Antibody Fv variants against the PpiC domain of SurA

The target is the PpiC domain of the chaperone SurA from Colwellia psychrerythraea: VEEVKASHILIKPSIILSDEKAKSLLQGFLNQIDAGEATFEELAKEHSEGPTSVRGGDLGWADPKNYDPAFTEALATMKKGGYHKPFRSSFGWHIIKLED

The starting binder is an antibody Fv: VH: QVQLVQSGAEVKKPGASVKVSCKAFGYDFDYDLIHWVRQAPGQGLEWVGWIDPYNGKTNYAQKFQGRVTMTRDTSISTAYMELSRLRSDDTAVYYCARTLFLDYTPGIWGQGTMVTVSS VL: DIQMTQSPSSVSASVGDRVTIACRASESIRSDLNWYQQRPGKAPQLLIYAASMLQSGVPSRFSGSGSGTDFTLTINSLQPEDFATYYCQQSKRLPFTFGGGTKLEIK

This is the structural model for those sequences.
């Protein structure tokens, strides 16, 4: 079993927050990170709706097959040290940081 | 093998307190929430609350607010639920469950702890 | 609180049958609906998350569908081990709440 170390930010669409807006918010976070205006961890703590928000989105070491299939698929396309563009899983919209 | 192992059955009198433990094996205890859910004999399931082992923060169902305390000891990968001022309708099997996903969904459950409150 | 209503409360069926169980939420929960199986004397086990996603290790004869307020669990070609009680549970808003359960019995 090959484990990965990843972090994520989750934004859940609702009646008042469309899929398109959730995707746009996440892209905005990536733009801020790229510009050096915020860190992934800061944005996760402030905005993520997932359980790892309080730890900066840190999922720790895990077998990627344990995640929702869309999340697993996203991880499979990533390179170490990279970020994944916004994508949807059964839980909502995510961005990922793959650390190892 | 991921599993949650709970403490043994308890018999208590009304007015007493009970503390149930839930020890985690096979994963990093700090990374997933622990839910507590109870089931009275012959009845359905009722969510009691959760604890985040990372920082110790809790959320309790309003029905239990003021009577339930959830804690954890990360050094031994164990979560605790204490219920005070017990009454007969607190008689139930109490389960712990950890999340399995990127969300708050209860996934893997402990075997349950029977708590009987009788005079 | 979001009330979850299951129907029927019990069903008798034979090995090989197709069974459907309904769950209705008192308000929209979109797809934040989970299904659990509880065998007698055992803890619940997660079958379906996010309304339709099979948990790892769950046989493909189980499927879930629905969104919003109306959800179904379907079991195709019942097996002897499927005779248990089934619960739906919403995870959209605290407190998390469960349906009343559906007991599936052998005919």

The site spans strand residues H8, L10, L59, G60 and H94 of the target, helical residues N66, P69 and F71, and several loops. These loops contribute K12 and P13, a stretch from E49 to D58, Y67 and D68, and S90 and F91. Numbering runs sequentially along each chain and follows no antibody scheme. All structures and binding effects described here come from computational prediction, not from measurement. Each step is compared with the parent, the best design up to that point.

The first step makes heavy-chain T105F in CDR-H3, where the threonine has no consistent contact with the target. The variant underperforms the parent in silico and is dropped. Its binding mode is uncertain, and the contacts do not explain the loss.

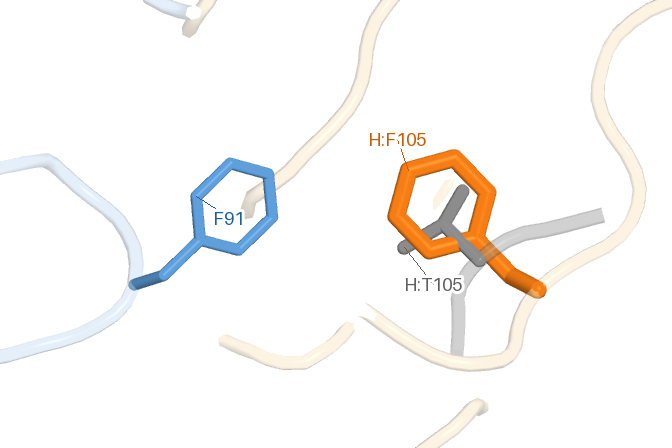
Heavy-chain T105F near target F91, with the old side chain in gray, the new one in orange and the target in blue. Only one of the repeated predictions is pictured each time, with dashes for its possible hydrogen bonds; the text follows the consensus of the predictions, so the two can differ.

Light-chain M53T changes a CDR-L2 methionine that rests against target P69 and S90. It outperforms the parent in silico and is carried forward. The threonine gives up P69 but stays against target S90 and forms a hydrogen bond with it. A short hydroxyl side chain probably suits this polar loop residue better than a long, flexible hydrophobic one.

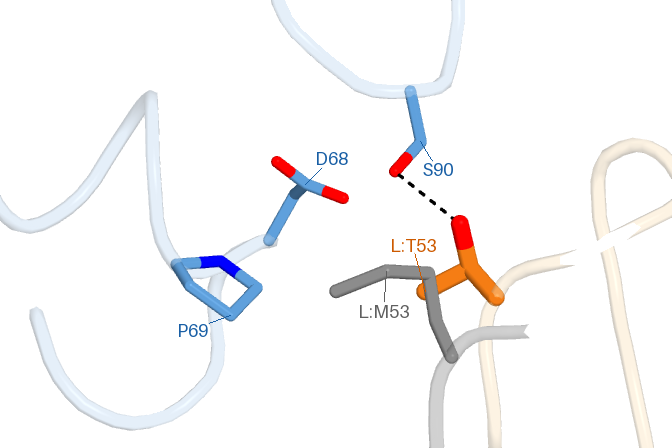
Light-chain M53T with target D68, P69 and S90.

The next step pairs heavy-chain D30T and Y104G. In the parent, D30 of CDR-H1 only grazes target R55, while Y104 of CDR-H3 lies against target G50 and P51 and hydrogen-bonds to the G50 backbone. The pair underperforms by a wide margin in silico, and no reliable complex emerges. Loss of the aromatic ring is a plausible cause, although the two effects are not separated.

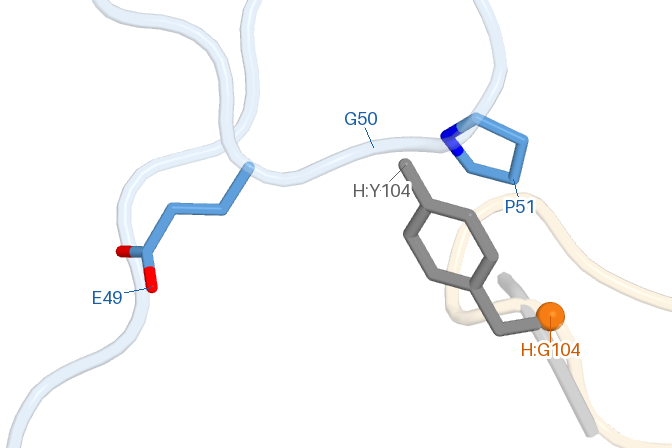
Heavy-chain Y104G, overlaid on the parent's pose, with target E49, G50 and P51.

Heavy-chain L102I alters the CDR-H3 leucine that sits among target H8, L59, Y67, F71 and F91. In silico, the variant falls far below the parent and cannot be placed with confidence. Isoleucine has the same volume but branches closer to the backbone, so this largely hydrophobic pocket appears to select for shape as well as nonpolar character.

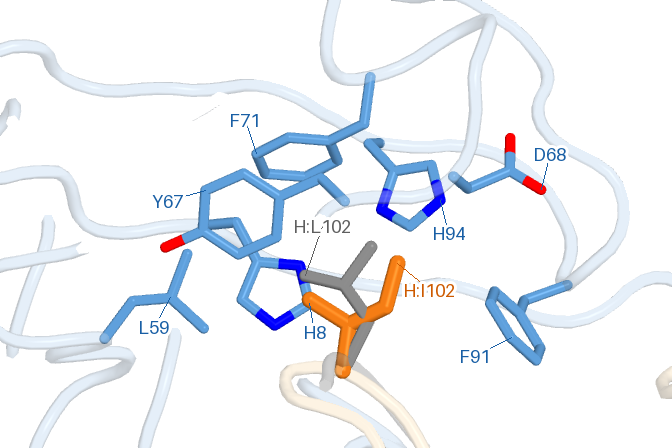
Heavy-chain L102I among target H8, L59, Y67, F71 and F91.

Heavy-chain Y104R puts a flexible cation in place of the ring covering target G50 and P51. This mutation strongly underperforms in silico, leaving the bound geometry unresolved. Glycine and proline offer a surface suited to a flat ring and no charge for arginine to pair with, which may account for the result.

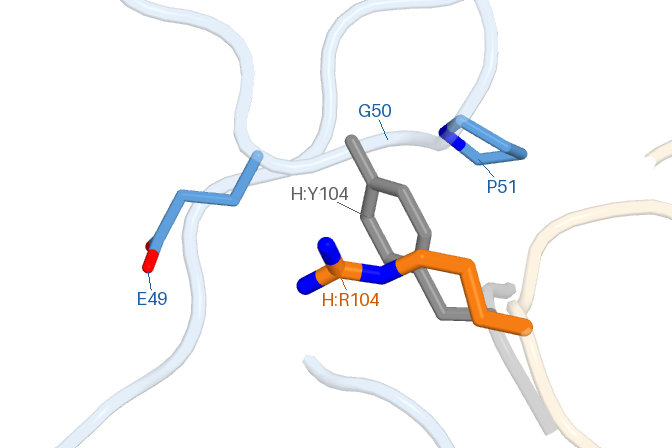
Heavy-chain Y104R beside target E49, G50 and P51.

Heavy-chain Y104I is then combined with light-chain D32T. The tyrosine contacts target G50 and P51, and the CDR-L1 aspartate forms a salt bridge with target K12. The combination ranks far beneath the parent in silico and yields no dependable pose. It removes both an aromatic face and a negative charge, and either could contribute.

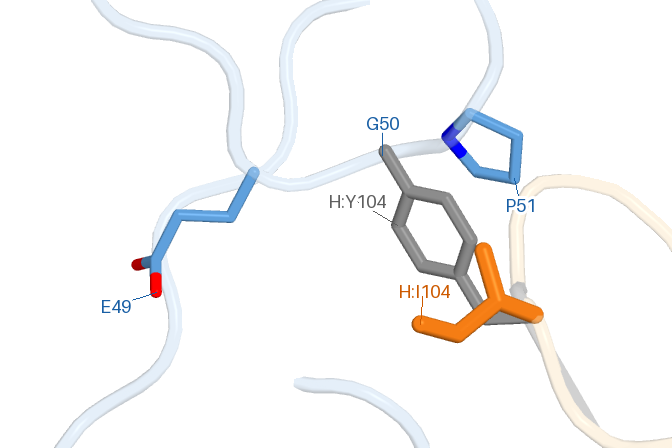
Heavy-chain Y104I, superimposed on the parent's pose, with target E49, G50 and P51.

Another step joins heavy-chain Y31H with Y104G. Y31 of CDR-H1 lies across target R55, D58, L59 and G60, with a backbone hydrogen bond to R55, while Y104 covers target G50 and P51. The variant underperforms heavily in silico, and its contacts cannot be assigned. Because Y104G also appears in an earlier pair with a large loss, little can be inferred about the histidine.

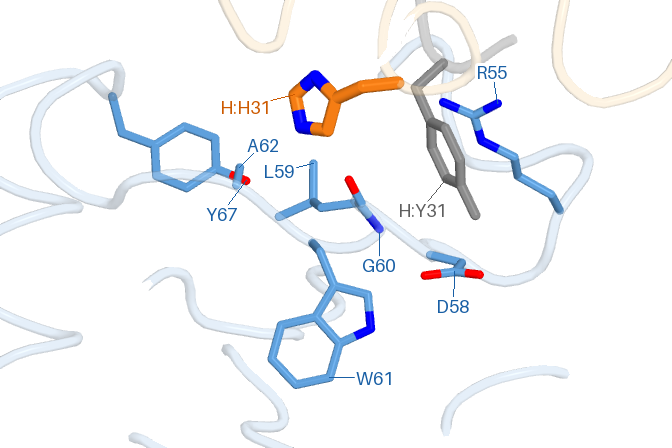
Heavy-chain Y31H with target R55, D58, L59, G60 and their neighbors.

Light-chain D32N replaces the aspartate paired with target K12 by a neutral amide of similar size. The result is a large drop in silico, with no well-defined complex. Since the shape hardly changes, the negative charge is probably what this position contributes.

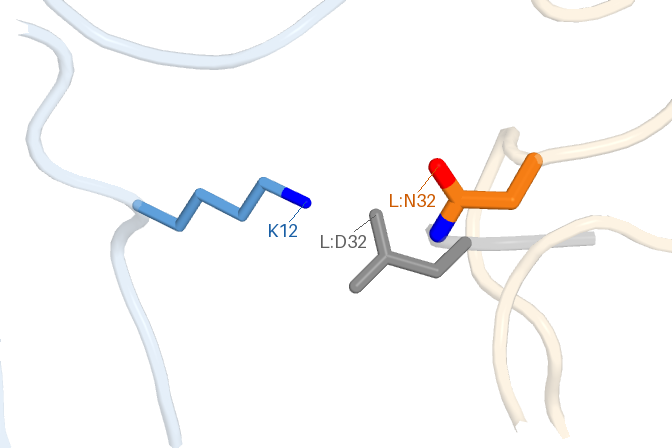
Light-chain D32N opposite target K12.

Heavy-chain D103I changes a CDR-H3 aspartate that also forms a salt bridge with target K12 and touches target F91. It greatly underperforms the parent in silico, and its placement is uncertain. Any hydrophobic contact that isoleucine might offer seems unable to replace the ion pair. Together with the preceding step, this suggests that the lysine favors an acidic partner from each chain.

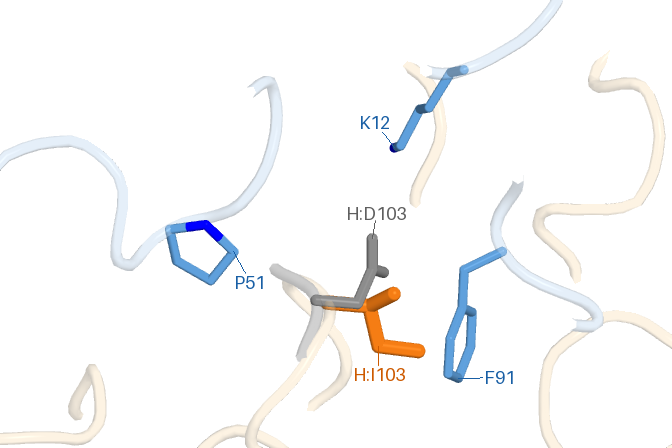
Heavy-chain D103I with target K12, P51 and F91.

Heavy-chain Y31L and F101I are made together. Y31 contacts target R55 and D58 through G60, and F101 of CDR-H3 leans on target N66 and Y67. The double mutant underperforms in silico and is set aside without a trustworthy pose. Leucine may cover the tyrosine's broad patch less well, but neither mutation is isolated here.

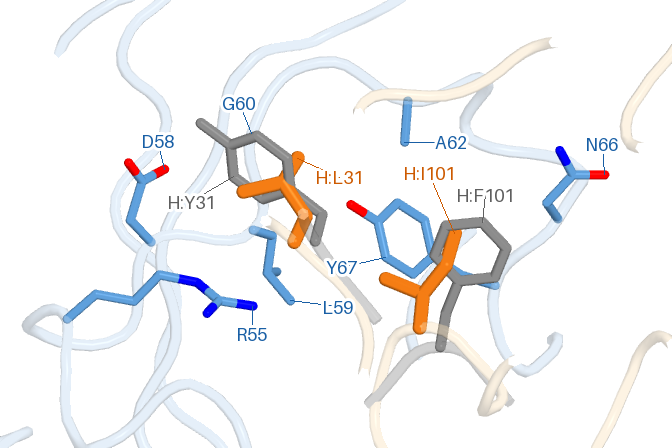
Heavy-chain Y31L and F101I with target R55, D58, L59, G60, N66 and Y67.

Heavy-chain F101P, on its own, replaces the same phenylalanine next to target N66 and Y67. It outperforms by a wide margin in silico and becomes the parent. The proline retains only the Y67 contact, and a salt bridge from heavy-chain D52 to target R55 disappears, so the contacts do not explain the gain. One possibility is that proline's restricted backbone holds CDR-H3 in a shape that presents the next three residues well.

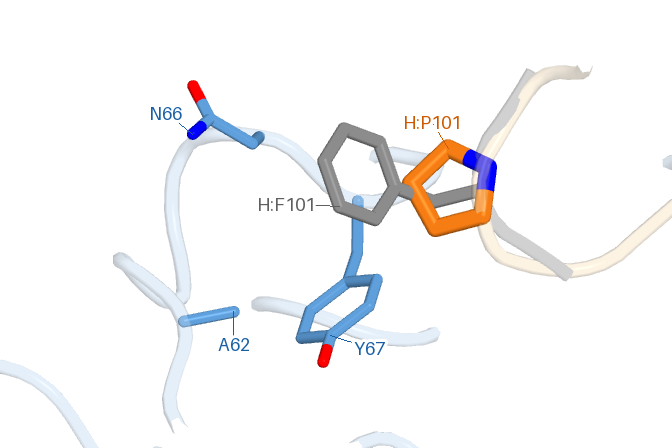
Heavy-chain F101P near target A62, N66 and Y67.

Heavy-chain Y104W enlarges the ring that rests on target G50 and P51. In silico, this variant underperforms the new parent. Tryptophan keeps both contacts and adds a hydrogen bond to the backbone of target E49, which evidently does not ensure a gain. An aromatic ring seems to preserve the binding mode, with tyrosine probably the closer fit.

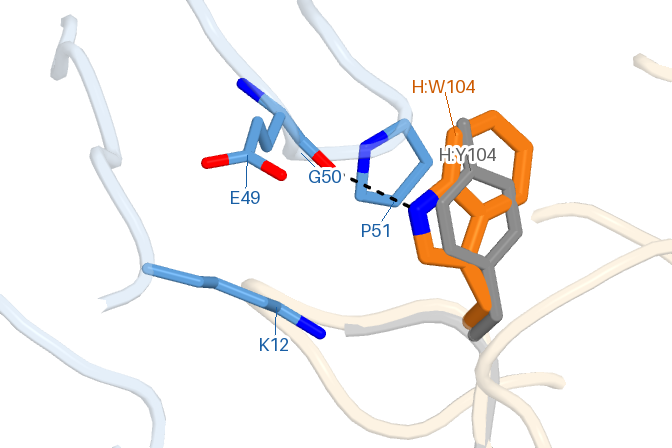
Heavy-chain Y104W with target K12, E49, G50 and P51.

In CDR-H2, heavy-chain N55F replaces an asparagine that only brushes target V54. The mutation underperforms in silico and is not kept. Phenylalanine makes fuller contact with target V54 and R55, so lost contact is not the explanation. A large nonpolar group may be poorly suited to this edge of the interface.

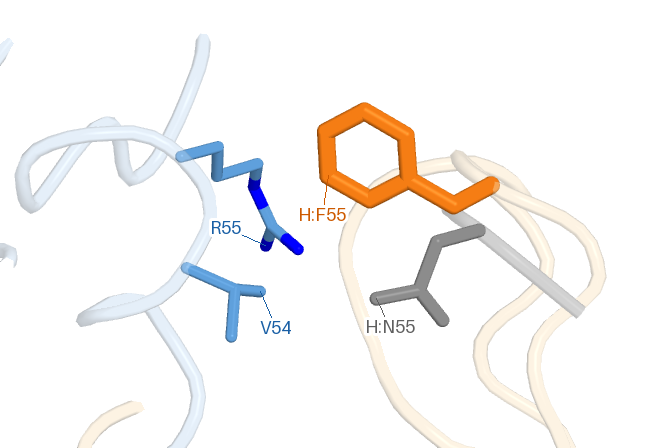
Heavy-chain N55F beside target V54 and R55.

Heavy-chain T99N and light-chain R30N come in one step. T99 of CDR-H3 has no persistent target contact, whereas R30 of CDR-L1 touches target S14 and sits near the like charge of target K12. The pair outperforms the parent in silico, and both mutations are retained. Heavy-chain N99 grazes target P51, light-chain N30 lightly meets target P13 and S14, and heavy-chain D103 gains contact with target L10. Relief of repulsion near K12 is a plausible reason, but the gain cannot be assigned to either mutation alone.

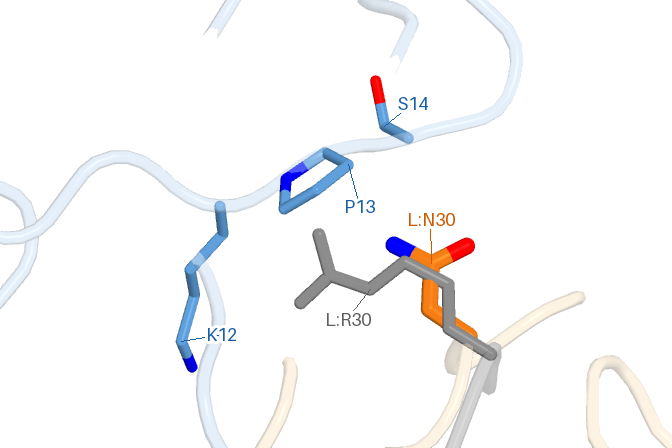
Light-chain R30N with target K12, P13 and S14.

Heavy-chain L102W changes the leucine now surrounded by target H8, L59, Y67, F71, F91 and H94. It underperforms sharply in silico and has no reliable bound structure. The indole is probably too large for the pocket, consistent with the shape preference suggested by isoleucine.

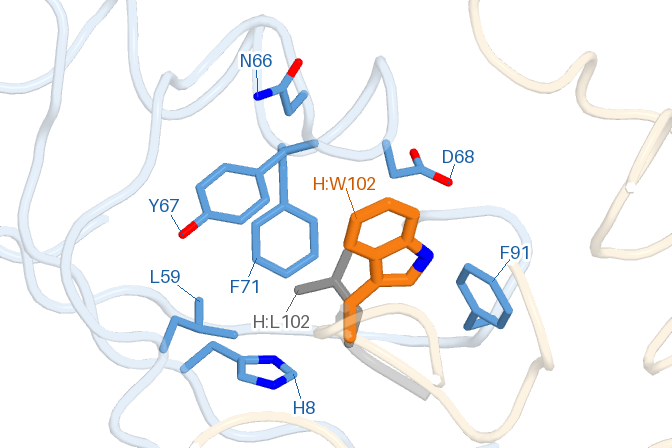
Heavy-chain L102W among target H8, L59, Y67, F71 and F91.

Heavy-chain D52E lengthens a CDR-H2 aspartate that lies just within reach of target V54 and R55. The variant ranks below the parent in silico. Glutamate keeps only a faint contact with target V54 and forms no salt bridge with R55, so the added length may direct the carboxylate away from the arginine.

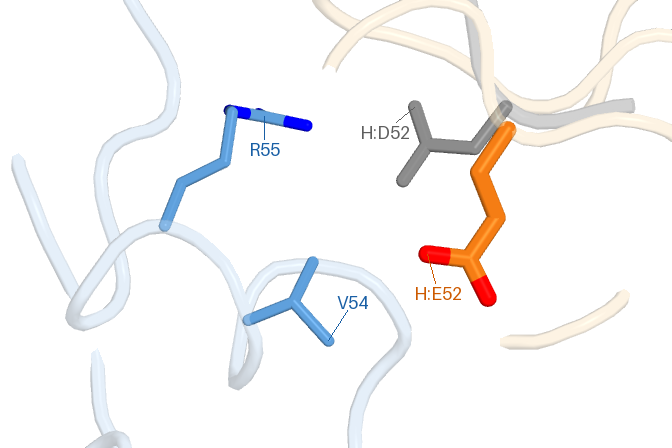
Heavy-chain D52E near target V54 and R55.

Heavy-chain N99I and L102M together replace the asparagine grazing target P51 and the leucine in the pocket around target L59 and F71. This step underperforms severely in silico, and the complex is poorly defined. A poorer fit of unbranched methionine would agree with the other replacements of L102, although N99I may contribute too.

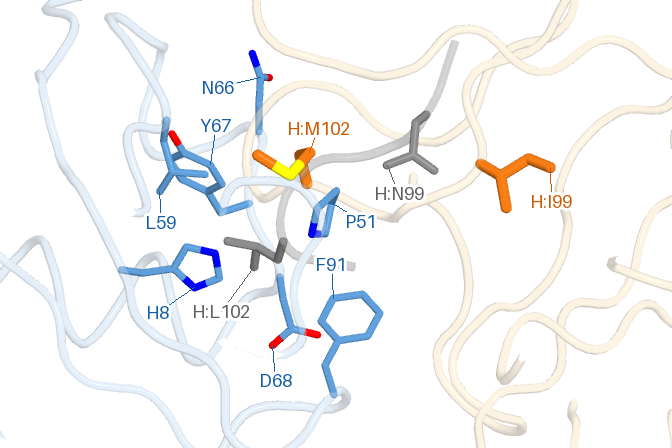
Heavy-chain L102M and N99I, overlaid on the parent's pose, with target H8, P51, L59, Y67 and F91.

Heavy-chain D32Y changes a CDR-H1 aspartate that makes no stable contact with the target. The variant outperforms the parent in silico and is kept. The tyrosine makes no stable contact either, while heavy-chain L33 loses its contact with target P51 and heavy-chain D103 loses that with target L10. The contacts do not account for the improvement, which might reflect an indirect effect on loop conformation.

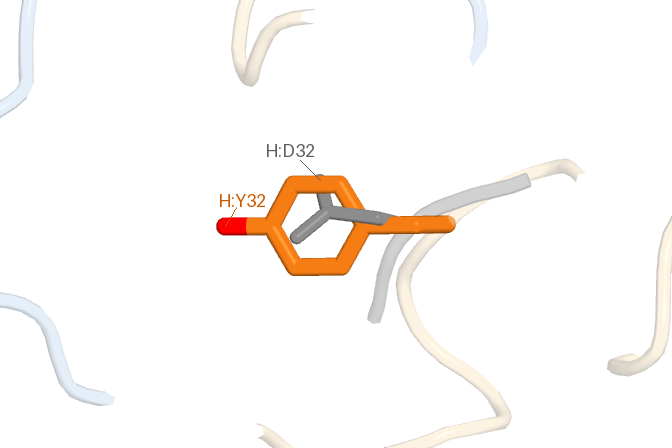
Heavy-chain D32Y, with no target residue close enough to be drawn.

This last variant is the best of the series and far outperforms the starting design in silico, with a confidently predicted interface. It carries heavy-chain D32Y, T99N and F101P and light-chain R30N and M53T.

Its sequence is: VH: QVQLVQSGAEVKKPGASVKVSCKAFGYDFDYYLIHWVRQAPGQGLEWVGWIDPYNGKTNYAQKFQGRVTMTRDTSISTAYMELSRLRSDDTAVYYCARNLPLDYTPGIWGQGTMVTVSS VL: DIQMTQSPSSVSASVGDRVTIACRASESINSDLNWYQQRPGKAPQLLIYAASTLQSGVPSRFSGSGSGTDFTLTINSLQPEDFATYYCQQSKRLPFTFGGGTKLEIK

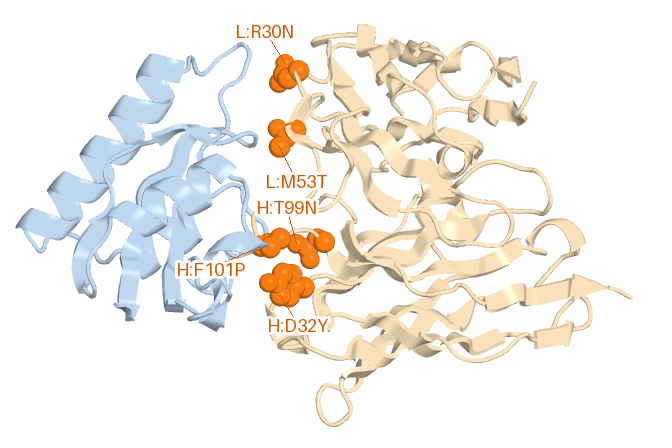
The final complex, with the target in pale blue, the binder in pale orange and side chains that differ from the start as orange spheres.

Against this target, the predictions favor an interface centered on CDR-H3. Heavy-chain position 102 is best served by leucine, which fits among target H8, L59, Y67, F71 and F91. Heavy-chain position 104 favors tyrosine over target G50 and P51, and position 101 favors proline beside target Y67. Target K12 calls for negative charge at both heavy-chain 103 and light-chain 32.

Around this core, the favored design places a small hydrogen-bonding threonine at light-chain 53 against target S90. Heavy-chain Y31 covers target R55 and D58 through G60, though it is changed only in pairs. Heavy-chain Y54, against target V54 and R55, and light-chain Y49, against target D68, S90 and F91, are never varied. The predictions also favor tyrosine at heavy-chain 32 and, jointly, asparagines at heavy-chain 99 and light-chain 30.

The changes to avoid, by the same predictions, are reshaping or enlarging heavy-chain L102, replacing heavy-chain Y104, neutralizing either partner of target K12, lengthening heavy-chain D52, and placing phenylalanine at heavy-chain 55 or 105. Positive charge near target K12 may also be unfavorable. Predicted binding here appears to depend more on matched shape and charge than on added contact.